# Substitutions in a nanobody directed at cyanophage Pam3 gp18

The target was the cyanophage baseplate Pam3 plug gp18 domain-containing protein.

Target sequence: MQTIPLQAIPNQRFSVEIAGVDWIFTLKVANQTMFCDIERDGEVLITGIRLVANTPIIPYCYLKQGINLVFLTENDALPWYEEFTKTQSLVYWSNEDGSSANKGGD

Starting nanobody, numbered sequentially along the chain: QVQLVESGGGLVQTGDSLRLSCAASGRSISDFNMGWFRQAPGKERELVAAISRSGKIKYYADFAKGRFTISRDNAKNMLYLRMSSLKPEDTAVYYCAARGSDDMQFPVEEIDYWGQGTQVTVSS

A model of the two together, with the target as the first chain:
């Protein structure tokens, strides 16, 4: 697993290129809850999904050619932007290597 | 200790391209996740793009997506930012940044090494 950068701000949009695959994330706050939209290589995969702790974000039906992502938190705390540079992180992994959660950028 | 020196800034017109370079010395940049920040007058320093140690992960802020490309050459100890389709809003001092943490978070307060910056000015 490898970390994707986050800002500690409530609403953000950014892209991440992972081994040539282009991902676009939009994170937002509504009613004290965080949500995201996810695009992969120009295809919208998810819109308006509630962020939850320690749970793979991408539904199984979309995994055949890609990676999955998870918000890692302590004690199953809900993802919240003030913690994104502290106790909470967004990580990804590839199905092919089966790696556990990992802080390294390689 | 690591020293970072940016170059390639200058005055250009809207729609032009520039390539910024960051030369590192002291240690190999292969030990670091690297990033570019920018700071316009009266604004806070903001992350523009970041690249992992291996180069497998590249991050772009929304305003940079599709216009800017970050790359690294560990053998030459260089970090690059190619900027195209430049707009007056891109006018800022651009800083090279290195962080030796295991993750790709780039909080300004936790950056290990900063360059001195290079000015980019885009006229209308």
């Amino acid at each position: 697993m490898q970390t994707i950068p986050l800002q500690a701000i409530p609403n953000q949009r950014f892209s991440v290129e992972i081994a040539g695959v282009d991902w676009i994330f939009t994170l937002k706050v509504a009613n004290q809850t965080m949500f995201c939209d996810i695009e992969r290589d120009g295809e919208v995969l998810i819109t308006g999904i509630r962020l939850v702790a320690n749970t793979p974000i991408i539904p199984y039906c979309y995994l055949k050619q890609g990676i999955n992502l998870v918000f890692l938190t302590e004690n199953d705390a809900l993802p919240w932007y003030e913690e994104f540079t502290k106790t909470q992180s967004l990580v990804y992994w590839s199905n092919e290597d089966g790696s556990s959660a990992n802080k390294g950028g390689d | 200790q690591v020293q970072l020196v940016e170059s390639g800034g200058g005055l250009v017109q809207t729609g032009d391209s520039l390539r910024l370079s960051c030369a590192a010395s002291g240690r190999s940049i292969s030990d670091f996740n690297m990033g570019w920040f920018r700071q316009a007058p009266g604004k806070e320093r903001e992350l523009v793009a970041a690249i992992s140690r291996s180069g497998k992960i590249k991050y772009y802020a929304d305003f940079a997506k599709g216009r800017f490309t970050i790359s690294r050459d560990n053998a030459k100890n260089m970090l690059y930012l190619r900027m195209s389709s430049l707009k007056p809003e891109d006018t800022a001092v651009y800083y090279c940044a290195a962080r030796g943490s295991d993750d790709m978070q780039f909080p300004v307060e936790e950056i290990d090494y900063w360059g001195q910056g290079t000015q980019v000015t885009v006229s209308s």

All structures and effects on binding described here were computational predictions, and none was measured.

1. The first mutant carried Ile57→Phe in the nanobody's CDR2, where isoleucine lay against the target's Gln2 and Tyr92. The substitution was computed to be strongly unfavorable, and the starting design was kept. No reliable binding arrangement emerged. Phenylalanine is also hydrophobic, so the likely difficulty was fitting a broad, rigid ring into the space isoleucine had occupied.

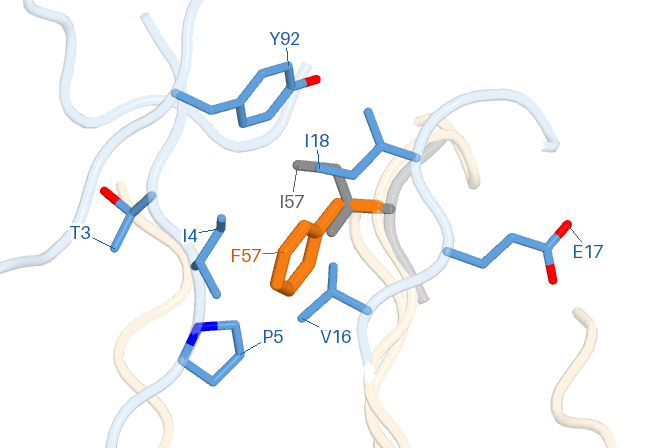
Ile57→Phe near the target's Ile4, Val16 and Tyr92, with the old side chain in gray, the new one in orange and target residues in blue. Each close-up shows one of several predicted models, with close polar atoms joined by dashes; the description keeps to bonds found in a majority of the models.

2. Ile57→Asn replaced the same isoleucine, beside target Gln2 and Tyr92, with a polar residue of similar size. This mutant came out far behind the starting design in the prediction and could not be placed on the target with confidence. Burying an amide costs it its hydrogen bonds to water, and this site probably offered little in return.

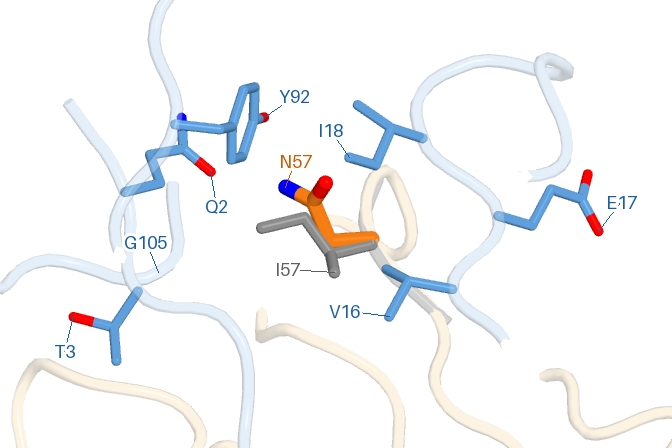
Ile57→Asn with the target's Gln2, Val16 and Tyr92.

3. Tyr59→Trp enlarged a CDR2 ring that rested on the target's Pro5 and Phe14. The substitution was predicted to be beneficial, and the mutant became the best design so far. Tryptophan kept both contacts and added a hydrogen bond to the backbone of Pro5. Its indole plausibly suited the site in two ways, offering a wide face to the proline and phenylalanine rings and an NH to a backbone carbonyl.

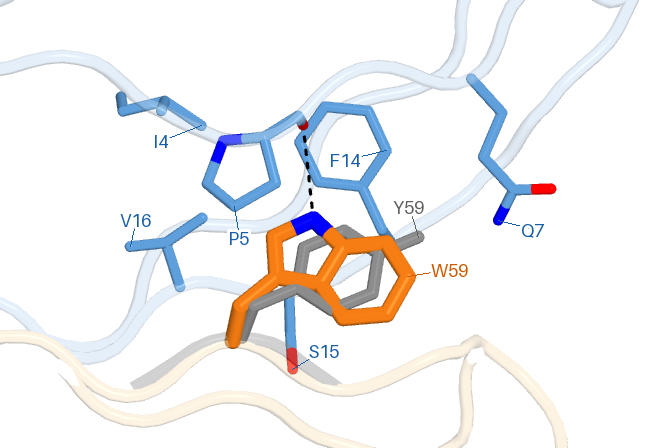
Tyr59→Trp beside the target's Pro5 and Phe14.

4. Ser54→Asp put a negative charge at a CDR2 position that had no consistent contact with the target. Against the Trp59 design it was predicted to be neutral, so serine stayed. Aspartate found no steady partner either, which suggested that the charge remained in solvent.

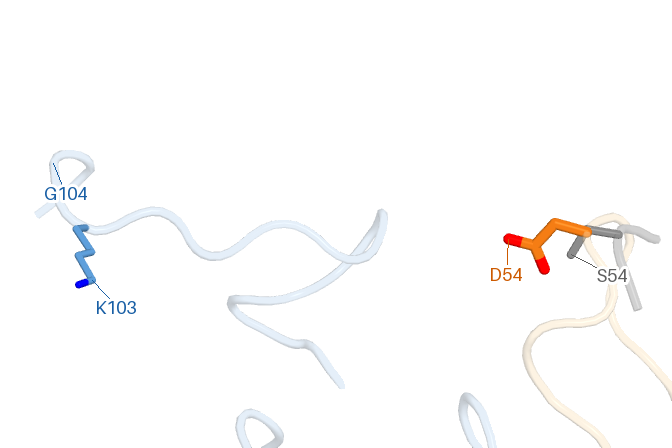
Ser54→Asp with the target's Lys103 and Gly104.

5. Ile57→Met exchanged the branched side chain next to target Gln2 and Tyr92 for a longer, unbranched one. The mutant came out ahead in the prediction, making Met57 with Trp59 the best design so far. Methionine retained Tyr92 and traded Gln2 for the target's Ile4 and Val16. In CDR3, Asp103 gained a hydrogen bond to target Thr3, and Met104 settled against that same threonine. A flexible, nonpolar chain could probably reach into this hydrophobic patch in a way that neither isoleucine nor a stiff ring could.

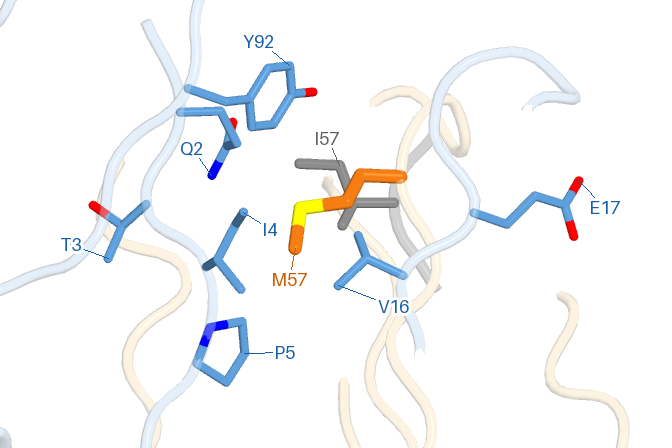
Ile57→Met among the target's Gln2, Ile4, Val16 and Tyr92.

6. Gln105→Gly removed a CDR3 side chain that lay on target Pro5 and hydrogen-bonded to the backbones of Leu6 and Phe84. This was computed to be highly unfavorable and was not kept. Glycine only grazed Pro5, and the nanobody shifted, losing the contact of Met57 with target Ile4 and the backbone hydrogen bond of Asp62 with target Arg13. By bridging two segments of the target, glutamine seemed to have steadied contacts well beyond its own loop.

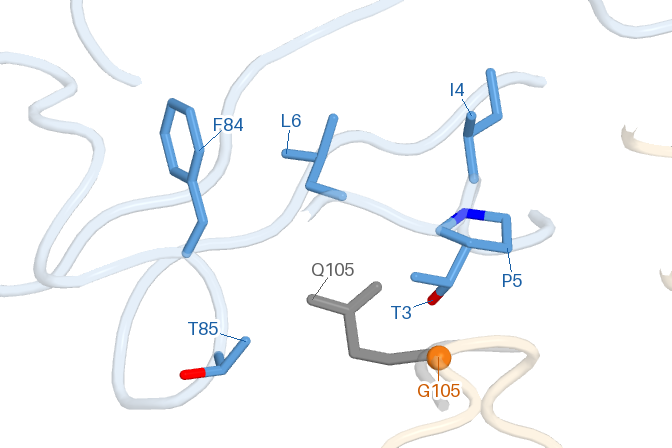
Gln105→Gly near the target's Pro5, Leu6 and Phe84.

7. Asp102→Glu lengthened an acidic CDR3 residue that only brushed the target's Gln2. The mutant came out level with the best design so far in the prediction, and aspartate remained. Glutamate touched Gln2 just as lightly, so the extra methylene apparently preserved the local chemistry without reaching anything new.

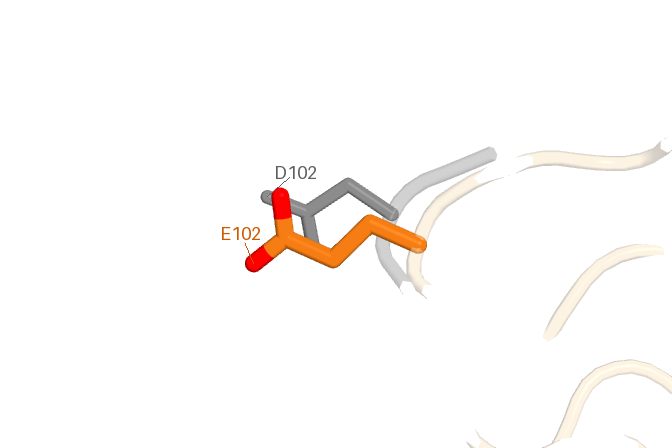
Asp102→Glu, with no target residue close enough to be drawn.

8. Glu110→Tyr introduced an aromatic ring at a CDR3 position in marginal contact with target Thr85. The predicted effect was neutral, and the substitution was not adopted. Tyrosine did form a hydrogen bond to the backbone of Thr85, and the nanobody's Gln105 gained one to the backbone of target Gln88. Such bonds may simply have replaced bonds to water, a reminder that more contacts need not mean stronger predicted binding.

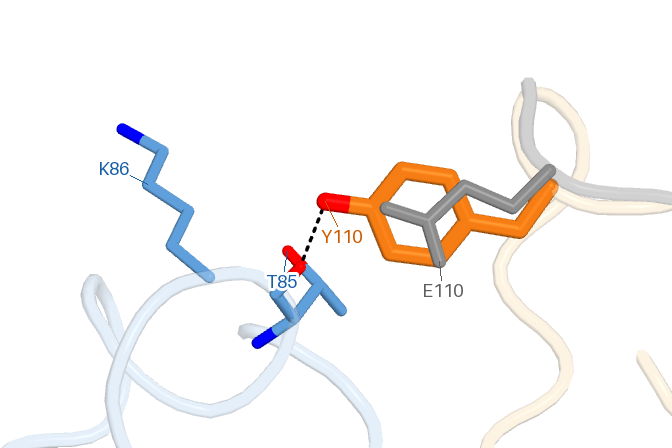
Glu110→Tyr beside the target's Thr85 and Lys86.

9. Lys58→Tyr altered a CDR2 residue that lay along target Glu17 and shared a backbone-to-backbone hydrogen bond with it. The substitution was predicted to be severely deleterious, so lysine stayed. The mutant had no dependable binding orientation. Because tyrosine can make the same backbone bond, the side chain was the likelier cause: a slender, positively charged lysine may have suited the neighboring glutamate better than a bulky, uncharged ring.

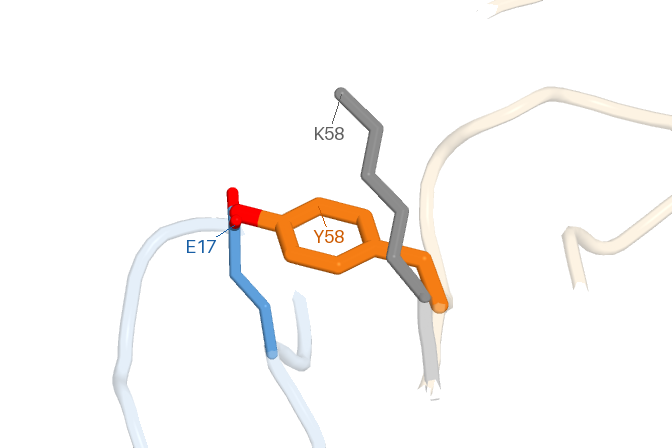
Lys58→Tyr next to the target's Glu17.

10. Trp59→Tyr restored the original residue, now alongside Met57, in place of the tryptophan that covered target Pro5 and Phe14 and bonded to the Pro5 backbone. The mutant came out behind in the prediction, and tryptophan was retained. Tyrosine still touched both residues but lacked the hydrogen bond. The advantage of the indole therefore appeared to hold with either isoleucine or methionine at position 57.

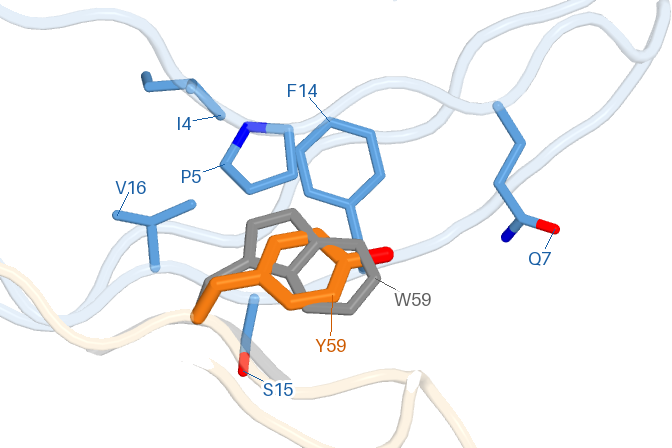
Trp59→Tyr with the target's Pro5 and Phe14.

11. Trp59→Ser put a small hydroxyl side chain where the indole had met target Pro5 and Phe14. It was computed to be very unfavorable and was discarded. No convincing complex was obtained. Although serine can donate a hydrogen bond, it was presumably too short to reach the Pro5 backbone or cover the two rings.

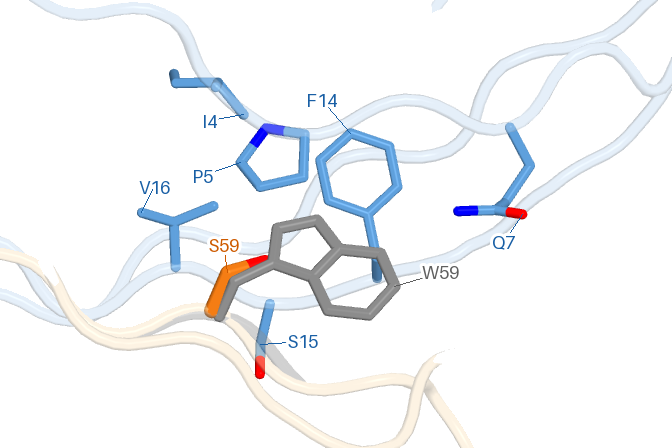
Trp59→Ser near the target's Pro5, Phe14 and Val16.

12. Met57→Tyr placed a phenol ring at the position that contacted the target's Ile4, Val16 and Tyr92. In the prediction this mutant fell far behind the best design so far, which kept methionine. Its placement on the target was uncertain, as it had been with phenylalanine. Together, the two aromatic mutants suggested a recess that accepted aliphatic chains but had the wrong shape for a ring.

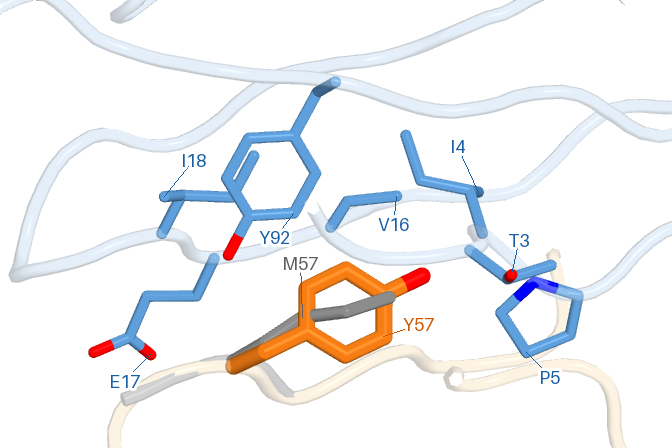
Met57→Tyr among the target's Ile4, Val16 and Tyr92.

13. Asp103→Gln removed the charge from a CDR3 residue that leaned on target Thr3 and hydrogen-bonded to it. The substitution was predicted to be neutral and was not carried forward. Glutamine made only glancing contact with Thr3, while the nanobody's Met57 picked up a contact with target Gln2. Either the hydrogen bond was worth little, or the new contact made up for it.

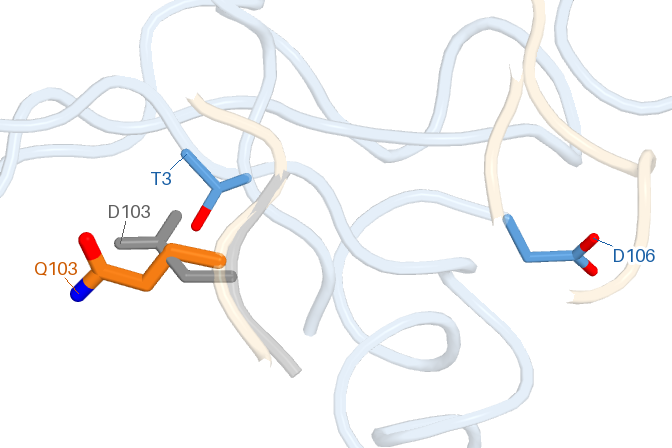
Asp103→Gln with the target's Thr3 and Asp106.

14. Phe106→Thr shrank a CDR3 residue that had no persistent contact with the target. The change was computed to be strongly unfavorable, and phenylalanine stayed. The mutant could not be docked with any confidence, a result that direct contacts did not explain. One possibility was that the ring supported the loop from within, positioning the adjacent Gln105 and Pro107 against the target.

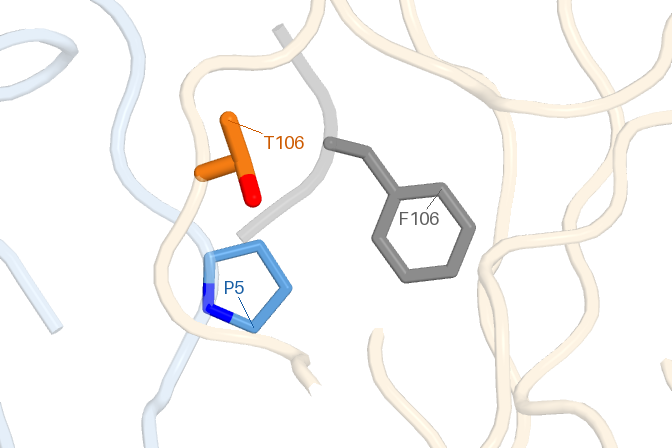
Phe106→Thr near the target's Pro5.

15. Lys56→Asn changed a CDR2 residue whose backbone was hydrogen-bonded to that of target Ala19. The prediction put the mutant on a par with the best design so far, so lysine was left in place. Asparagine preserved the bond, and the nanobody's Gln105 gained a contact with target Thr3. This position seemed to contribute mainly through its backbone, which both residues could supply.

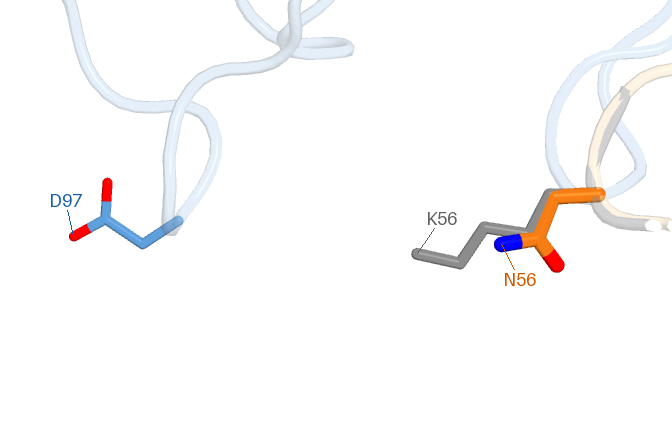
Lys56→Asn with the target's Asp97.

16. Trp59→Glu brought a carboxylate to the site where tryptophan rested on target Pro5 and Phe14. This mutant came out far behind in the prediction and was set aside. It yielded no trustworthy binding arrangement. A negative charge was probably a poor match for the nonpolar rings, and a carboxylate could not donate a hydrogen bond to the Pro5 backbone.

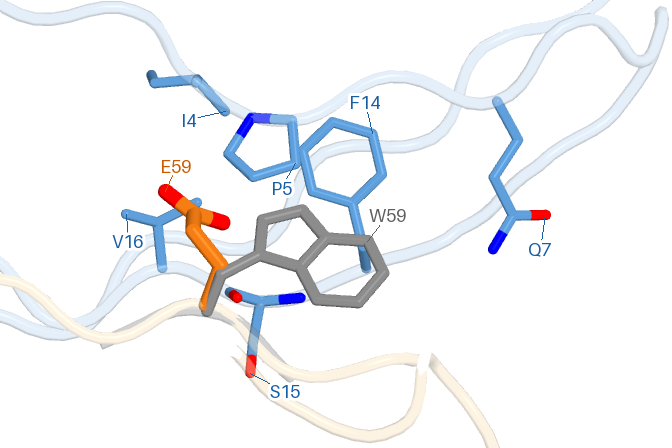
Trp59→Glu beside the target's Pro5 and Phe14.

17. Trp59→Leu replaced the indole over target Pro5 and Phe14 with a branched aliphatic group. The substitution was predicted to be highly deleterious, leaving tryptophan in the best design so far. The nanobody's position on the target was again unresolved. Hydrophobicity alone thus seemed insufficient: of the residues tried here, only tyrosine and tryptophan gave a well-defined complex, pointing to a need for a large, flat ring.

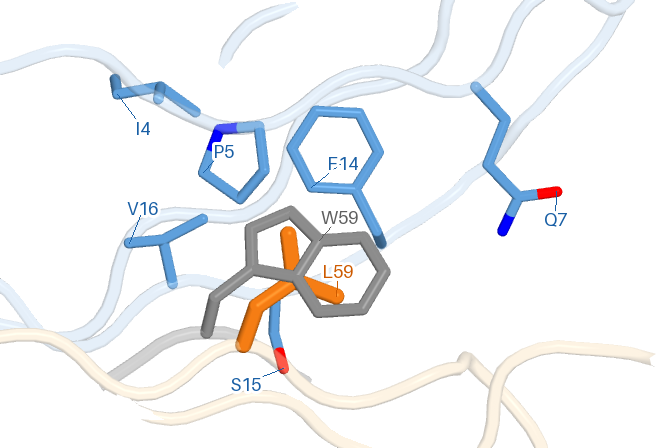
Trp59→Leu with the target's Ile4, Pro5 and Phe14.

18. Gln105→Ser shortened the polar side chain that touched target Pro5 and bonded to the backbones of Leu6 and Phe84. It was computed to be unfavorable, and glutamine was kept. Serine made neither bond and only skimmed target Thr3, while the nanobody's Asp103 lost its hydrogen bond to that threonine. Serine likely lacked the reach to span the two target segments, though it did less harm than glycine, perhaps because it left the loop less flexible.

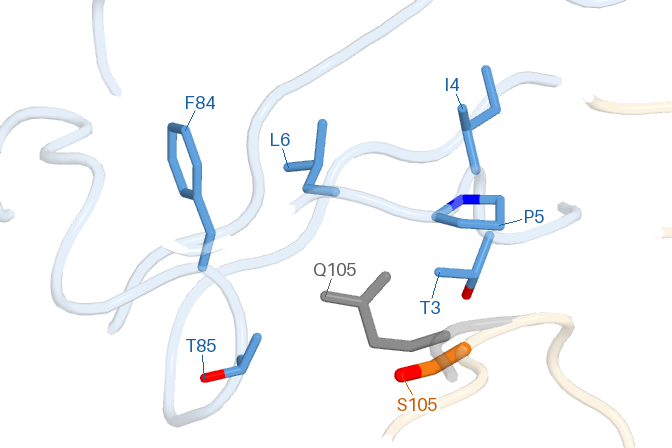
Gln105→Ser near the target's Thr3, Pro5, Leu6 and Phe84.

19. Asp102→Thr put an uncharged, branched residue at the CDR3 position that lightly touched target Gln2. The mutant came out far behind in the prediction and was dropped. Threonine had no stable target contact, the nanobody moved, and its Asp103 no longer hydrogen-bonded to target Thr3. The faint contact with Gln2 hardly accounted for so large an effect. Since glutamate had been tolerated, the loop's shape may have depended on an acidic group here, or been disturbed by branching close to the backbone.

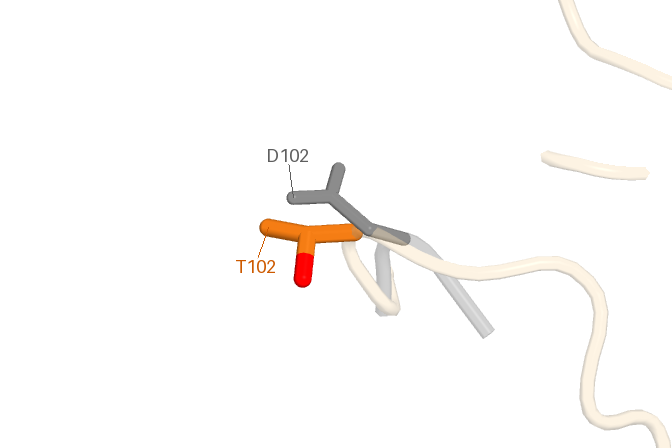
Asp102→Thr, with no target residue near enough to appear.

The best design overall carried Tyr59→Trp and Ile57→Met. It came out far ahead of the starting nanobody in the prediction, with a confidently modelled interface.

Final sequence: QVQLVESGGGLVQTGDSLRLSCAASGRSISDFNMGWFRQAPGKERELVAAISRSGKMKWYADFAKGRFTISRDNAKNMLYLRMSSLKPEDTAVYYCAARGSDDMQFPVEEIDYWGQGTQVTVSS

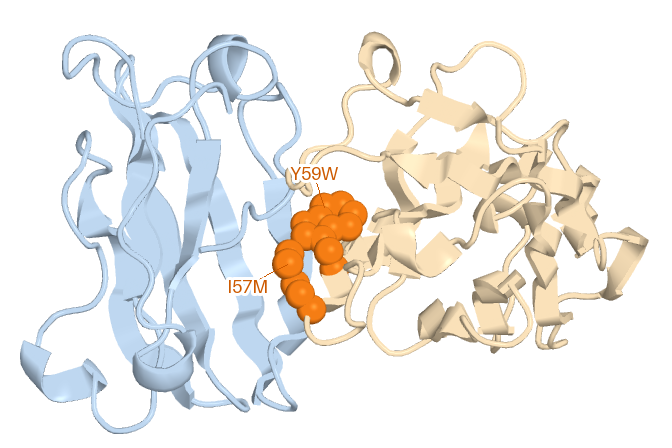
The final complex, with the target in pale blue, the nanobody in pale orange and the Met57 and Trp59 side chains as orange spheres.

For this target, the predictions favored a binder that paired backbone to backbone along one strand and covered the nonpolar surface beside it. Nanobody residues 56, 58, 60 and 62 supplied that pairing, with target Ala19, Glu17, Ser15 and Arg13 respectively. The binder's Asp62 and Lys65 added salt bridges to target Arg13 and Asp22, while its Met104 and Pro107 rested on the target's N-terminal residues and Thr85, though these four were never varied.

Three binder side chains showed the clearest preferences. Position 57 favored a flexible, nonpolar methionine against target Ile4, Val16 and Tyr92. Position 59 favored a large aromatic residue over Pro5 and Phe14, ideally tryptophan with its hydrogen bond donor. Position 105 favored glutamine, long enough to link the backbones of Leu6 and Phe84.

The predictions argued against rings or a small polar residue at binder position 57, nonaromatic residues at 59, short residues at 105 and tyrosine in place of Lys58. They also favored keeping Phe106 and an acidic residue at 102, despite how little either touched the target. The substitutions tried at 54, 56, 103 and 110 were tolerated but brought no predicted gain in binding.